Designing a minibinder against the chaperone NapD

The target was NapD from Xanthomonadales, possibly just one domain of it: MGLRRLGIPDDRRATGCAVVNWHIASLVVRCHPDRTAALRAHFDRAPECCVRAAENGRLVLLVEGENEFLLADRFEAIRATPGVLAADLVHHEIDTDEVADDLHAP

The starting binder had 63 residues: PPSRIFRYFNERFKGPAGQQLAIVLPKLAERRRRARRRGAAAAAEAEEEAELEREILQLLRQL

This is the structural model for those sequences.
Amino acid sequence: MGLRRLGIPDDRRATGCAVVNWHIASLVVRCHPDRTAALRAHFDRAPECCVRAAENGRLVLLVEGENEFLLADRFEAIRATPGVLAADLVHHEIDTDEVADDLHAP
Amino acid sequence: PPSRIFRYFNERFKGPAGQQLAIVLPKLAERRRRARRRGAAAAAEAEEEAELEREILQLLRQL
Repeated sequence: MGLRRLGIPDDRRATGCAVVNWHIASLVVRCHPDRTAALRAHFDRAPECCVRAAENGRLVLLVEGENEFLLADRFEAIRATPGVLAADLVHHEIDTDEVADDLHAP
Repeated sequence: PPSRIFRYFNERFKGPAGQQLAIVLPKLAERRRRARRRGAAAAAEAEEEAELEREILQLLRQL
């Protein structure tokens, strides 16, 4: 039924509640202005990122994942994309919420 | 404890628009975190998210 989909690599820690870390990073990607629309279309098709804004040679992307290695892999894929001149991190956050469905806003 | 946030200060983003992006983008990420936990996006959350995206577009114009 509803198995915990936490992707915990070590099953030896199945003594109860697992701590789930969720990583979100935001970045600005630079390209030549005339490539902005093409790169936006490319990133819109890519499963590793979410385009939030794109204009005049700059794109804002969010990358999410269950661990920092997945984020690093996705970041490198973005940097390696043809037409990308730079990809710079703006922020990175780690969500360690153990009270998933009962979270109250601060 | 709450989420830990690391903001990166880059020479390419030293101006006011870059500094404001470092404030706005965590807000957008927080909206997505809430939507993921609740499963379904409420219409009010979608409107707030769209407003943040419009703000980001204006900030990109200033970079």

The site was mostly beta sheet. The binder's strand paired with the target's V90 to I94 stretch, and the following loop reached target V28 and D88. The binder's first helix lay across target I24, S26, V60 and L62, while its second ran past target R52 to V60.

All structures and binding effects here came from a prediction model, not from bench experiments. Each mutant was built on and compared with the reference, meaning the best design up to that point.

Mutant 1. I5->V shortened a binder strand residue that rested against target E93. The predicted outcome was no real change in binding. Valine kept that contact, and since both side chains are beta-branched and suit a strand, the missing methyl group probably mattered little. The starting design remained the reference.

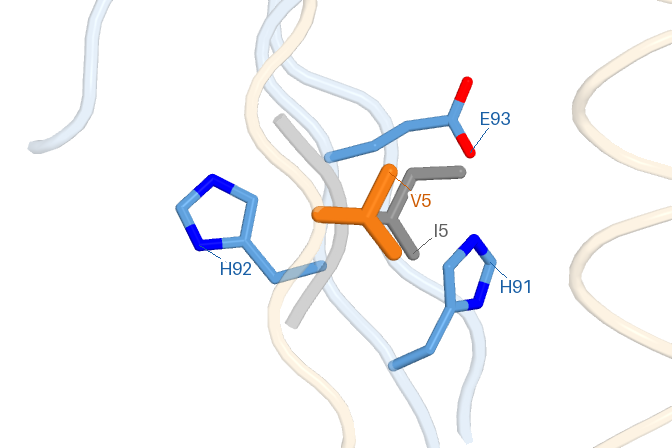
I5->V near target H91, H92 and E93, with the old side chain gray, the new one orange and target residues blue. In every panel, a dashed line is a polar contact in that particular model; the text goes by what most predictions agree on, which may be fewer bonds.

Mutant 2. A29->M, R32->S and R33->N all fell in the first helix. A29 had touched target I24, R32 had met target L62 and formed a salt bridge with E64, and R33 had bridged to target D95. The model suggested that the trio badly hindered recognition, and it could not place the binder reliably. Lost charge pairs or crowding by methionine could explain this, but the three were not separated. None was kept.

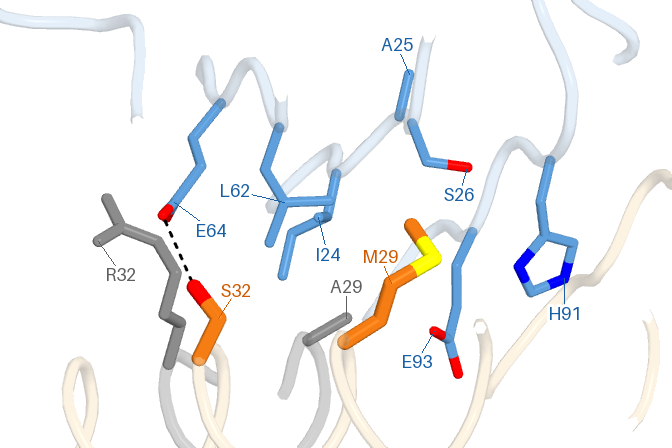
A29->M and R32->S among target I24, S26, L62, E64, H91 and E93.

Mutant 3. L28->N put a polar group where the first helix leaned on target R52 and L62. I'd call it neutral for predicted binding, so the reference stood. Asparagine left L62 but hydrogen-bonded to R52. The pose also shifted, with the binder's strand giving up backbone bonds to target V90, H92 and I94 and gaining one to T96. The new bonds may have offset the losses.

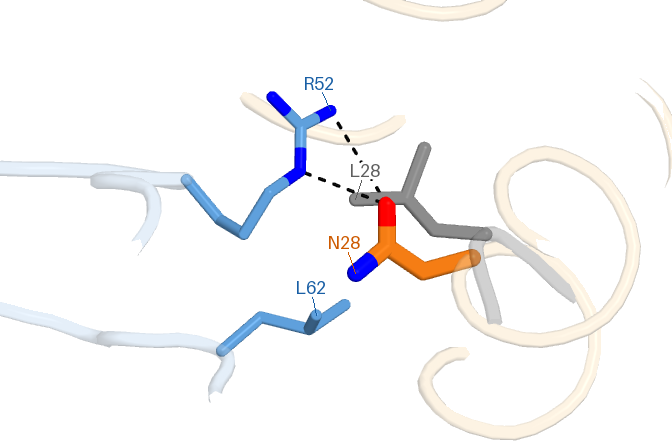
L28->N beside target R52 and L62.

Mutant 4. Y8->E came with L28->K. Y8 had covered target L89 through H92 and made a backbone bond to V90, while L28 had touched target R52 and L62. Predicted affinity went sharply down, no dependable complex emerged, and the pair was dropped. Glutamate would give up a broad aromatic contact, and lysine would bring positive charge close to R52. Either or both could have been responsible.

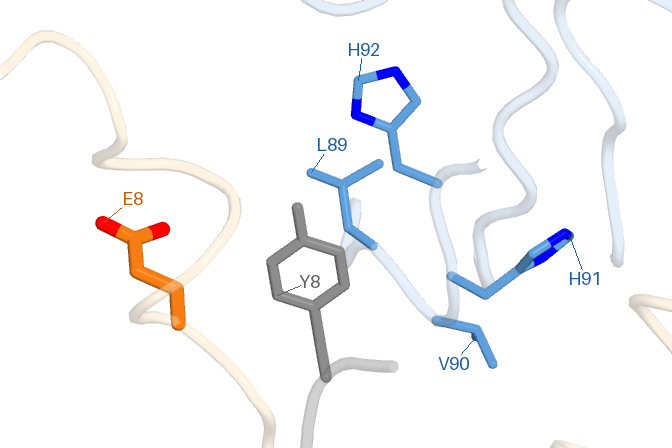
Y8->E laid onto the earlier pose, with target L89, V90, H91 and H92.

Mutant 5. R32->K exchanged a residue that touched target L62, paired with E64 and sat near the like-charged R52. The expected effect was that binding got neither stronger nor weaker. Lysine lost L62 but held the E64 salt bridge, and the binder's S3 gained hydrogen bonds to the backbone of target I94 and T96. Either positive side chain seemed adequate here, and the reference kept arginine.

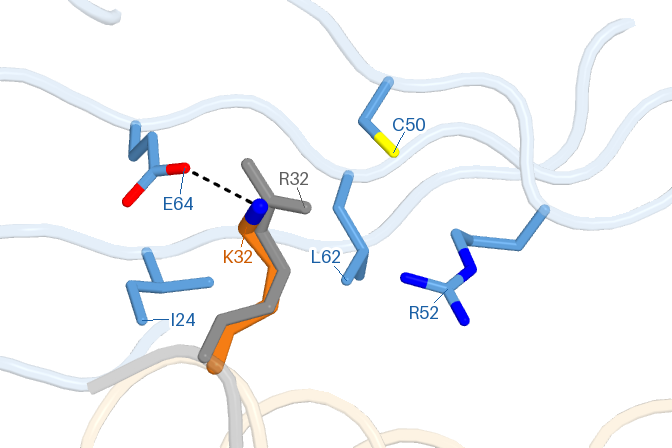
R32->K with target I24, C50, R52, L62 and E64.

Mutant 6. I5->T introduced a hydroxyl at the strand position facing target E93. The computed outcome was essentially unchanged binding, and the reference stayed put. Threonine only grazed target H91 to E93, while the binder's L63 backbone picked up a hydrogen bond to target R58. Together with the valine result, this suggested that the side chain at position 5 contributed little.

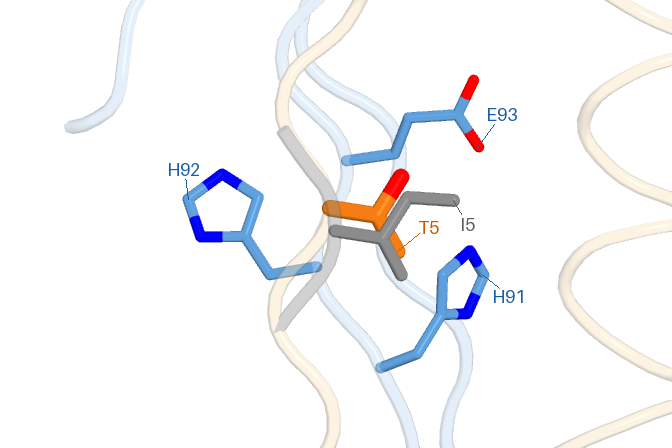
I5->T next to target H91, H92 and E93.

Mutant 7. L25->E changed a first-helix leucine nestled against target S26, V60 and V90. The model suggested that it severely impaired recognition and offered no trustworthy binding mode. A carboxylate between two valines would have to shed water with no positive partner to compensate, which was the probable cost. It was not carried forward.

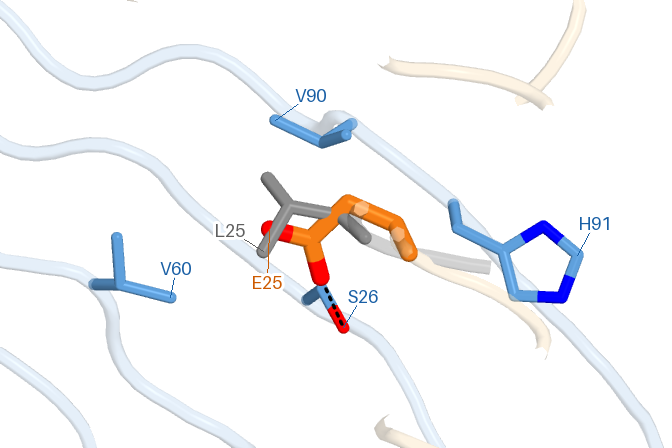
L25->E facing target S26, V60, V90 and H91.

Mutant 8. P1->L was paired with L25->K. The terminal proline had only brushed target T96, whereas L25 had occupied the S26, V60 and V90 patch. On the prediction, I'd call this a heavy loser for binding, with no credible placement, and it was discarded. Burying lysine's charge looked like the cause, though this mutant alone could not clear P1->L.

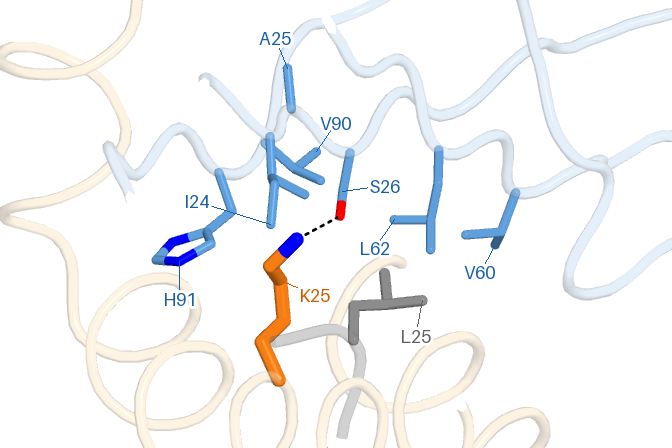
L25->K with target I24, S26, V60, L62, V90 and H91.

Mutant 9. P1->L by itself replaced the proline that skimmed target T96. Predicted affinity came out flat, leaving the reference unchanged. Leucine made fuller contact with T96 without apparent benefit, perhaps because a chain end is mobile. That pointed to L25->K as the trouble in mutant 8, and implied that position 25 disliked charge of either sign.

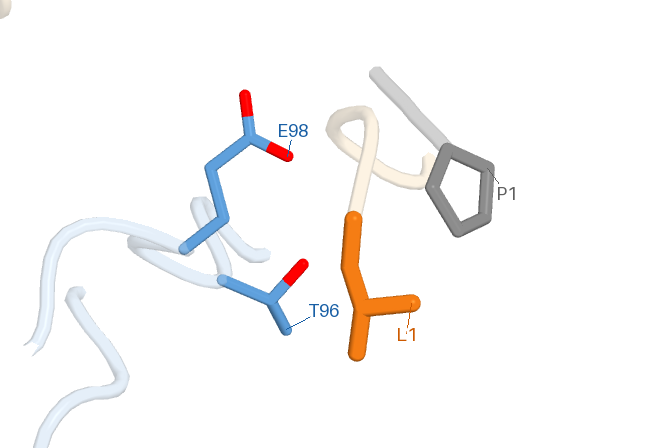
P1->L near target T96 and E98.

Mutant 10. R38->K and E49->K were made together. R38 had no consistent contact with the target, while E49, in the second helix, formed a salt bridge with target R52. The predicted effect was weaker binding, and the docking became uncertain. I suspected the charge reversal, which would turn attraction to R52 into repulsion, but neither substitution was tested alone. Both were dropped.

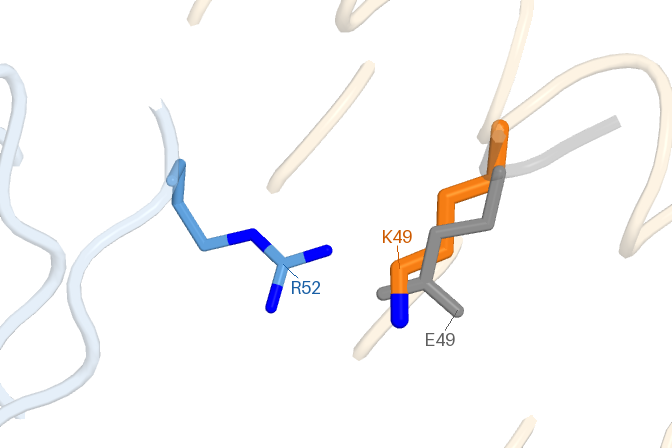
E49->K opposite target R52.

Mutant 11. I56->Q altered a second-helix residue lying against target V60. The predicted outcome was a large loss of binding, without a reliable complex, so isoleucine stayed. As with L25, a hydrophobic side chain seemed necessary over V60, where glutamine's amide would find little to bond with. The isoleucine may also have helped hold the binder's helices together.

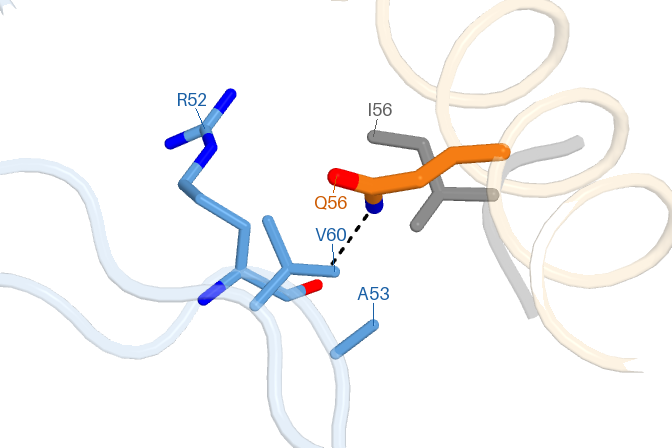
I56->Q with target R52, A53 and V60.

Mutant 12. F6->E, L25->Q and R36->A touched both the strand and the first helix. F6 had lain along target H92 and I94, L25 on target S26, V60 and V90, and R36 against target W22, with salt bridges to E64 and D95. The model suggested far poorer recognition and settled on no convincing arrangement. The result fitted a need for hydrophobicity at position 25, but the other losses could equally have contributed. The set was rejected.

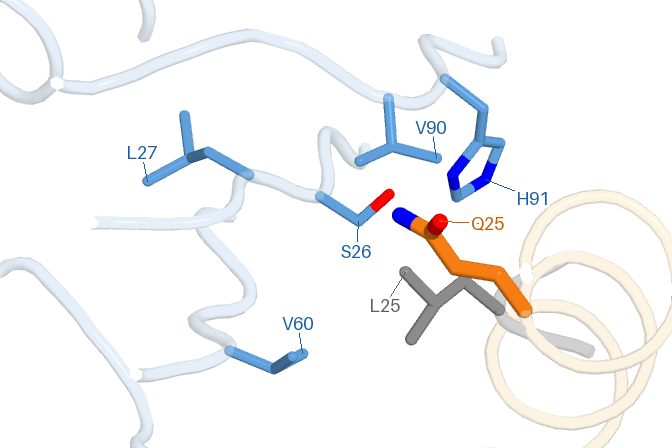
L25->Q laid onto the earlier pose, with target S26, L27, V60, V90 and H91.

Mutant 13. L57->A trimmed a second-helix leucine that contacted target A53. I'd call it a predicted winner for binding, and it became the reference. Alanine met target E55, and the binder's L60 gained contacts with target E55 and L59 plus a backbone hydrogen bond to R58. Less bulk plausibly let the helix settle closer. Elsewhere, the binder's Y8 lost its contact with target V90.

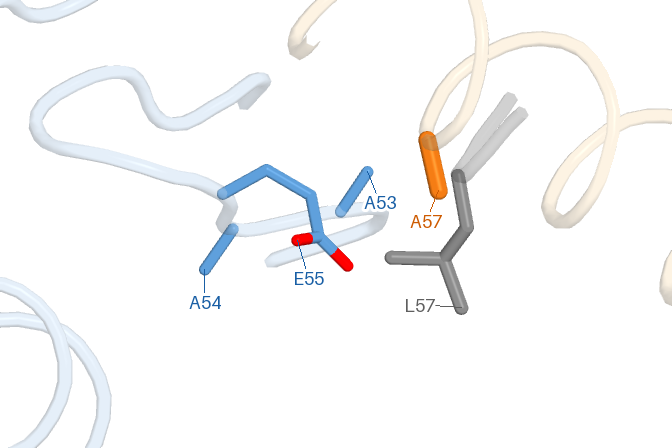
L57->A beside target A53, A54 and E55.

Mutant 14. P2->R, on the L57->A reference, replaced a proline that just reached target H92. Computed affinity stayed level, and the substitution was not adopted. Arginine made only glancing contact with target I94 and T96, and the bond from the binder's L60 to target R58 disappeared. The new charge apparently found no useful partner.

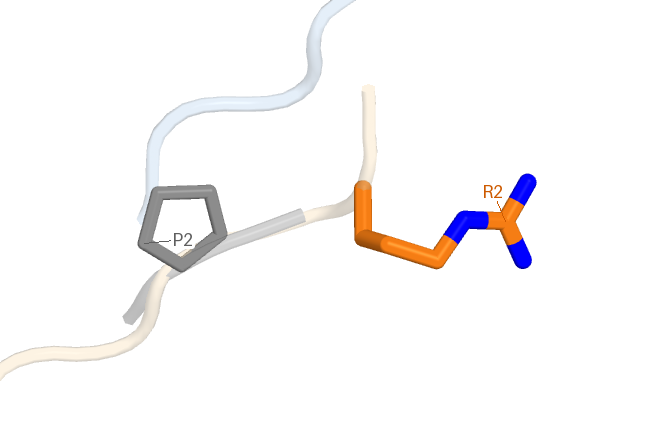
P2->R with the old binder laid onto the new pose and no target residue close enough to draw.

Mutant 15. F6->Y and F9->Y each added a hydroxyl. In the reference model the strand appeared to have slid, with F6 covering target L89 to H92 and backbone-bonded to V90, and F9 touching target V28 and V90. The modelled effect was stronger binding, and this became the reference. Y6 paired with target H92, Y8 returned to target V90, and Y9 made no steady target contact. The tyrosines may have favored the original strand register, though neither could be credited individually.

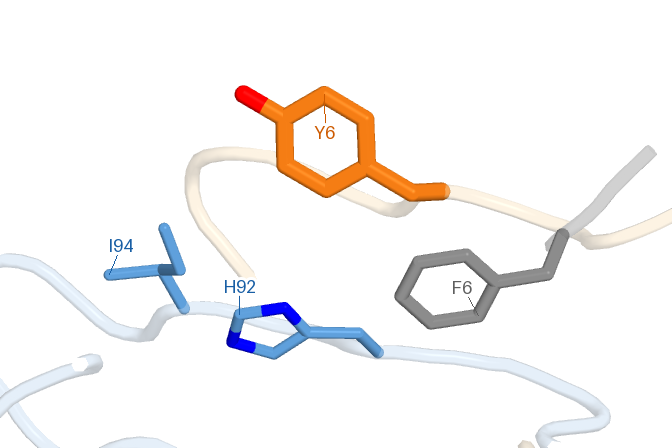
F6->Y with target H92 and I94, the old binder laid onto the new pose.

Mutant 16. P2->R was made again, now with both new tyrosines present and the proline lightly touching target I94 and D95. The predicted outcome was a loss of binding, so proline stayed. Arginine formed a backbone hydrogen bond with target T96, and the binder's R12 regained contact with target D88. Those gains did not explain the decline. The same substitution had been neutral before, so its effect seemed to depend on the background.

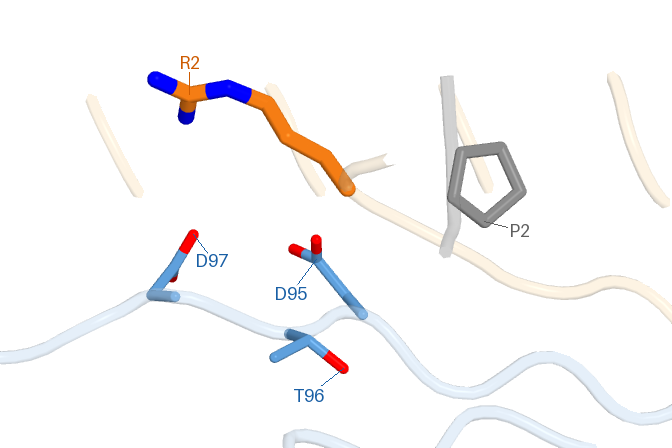
P2->R with target D95, T96 and D97, the old binder laid onto the new pose.

Mutant 17. R7->N, A22->H and A29->V were combined. R7 had skimmed target V90 and H91, A22 had grazed target V90, and A29 had touched target I24. The model suggested that they enhanced recognition, making this the new reference. N7 hydrogen-bonded to target H91, H22 rested on V90, and V29 reached I24, S26, H91 and E93. The binder's Y6 gained target I94 and its R32 gained target I24, while Y8 lost H91. Better filling of gaps was the likely reason, but the credit could not be divided.

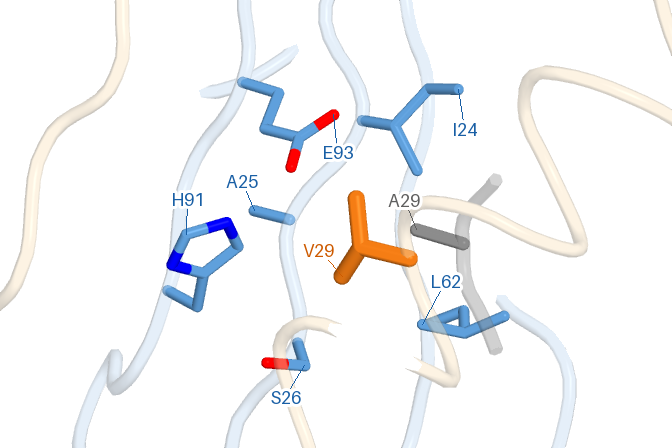
A29->V among target I24, A25, S26, L62, H91 and E93.

Mutant 17 was the best design overall, carrying F6->Y, R7->N, F9->Y, A22->H, A29->V and L57->A. It was predicted to bind far better than the start, with a confidently modelled interface.

Its sequence was: PPSRIYNYYNERFKGPAGQQLHIVLPKLVERRRRARRRGAAAAAEAEEEAELEREIAQLLRQL

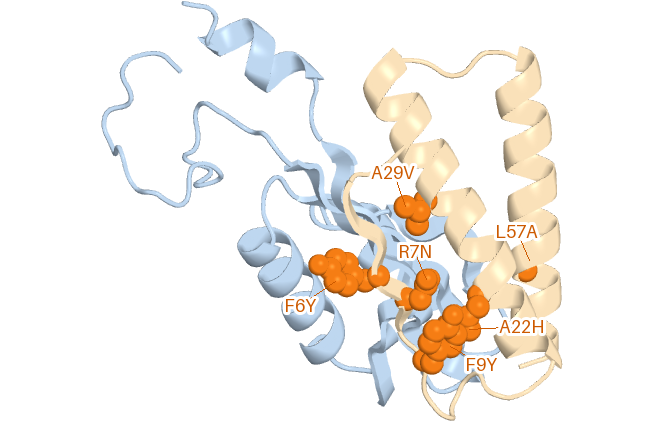
The final complex, with the target pale blue, the binder pale orange and side chains changed from the start as orange spheres.

Overall, the predictions favored hydrophobic cover over target V60 and V90, supplied by binder L25 and I56 and accompanied by L60. They also favored a small residue at binder position 57 and a strand paired along target V90 to I94, with aromatics at binder positions 6 and 8. Asparagine at 7, tyrosine at 9, histidine at 22 and valine at 29 were supported only within combinations.

Around that core, the favored design matched charges: binder R12 with target D88, R32 with E64, R33 with E93, R37 with D95, E49 and E53 with R52, and R61 with E55. Binder positions 1 and 5 tolerated the changes tried, as did 28 with asparagine and 32 with lysine. The predictions argued most clearly against charge at 25 and a polar residue at 56. Less directly, they also disfavored acids in place of the strand aromatics, removal of the first helix's interface arginines, and added positive charge facing target R52.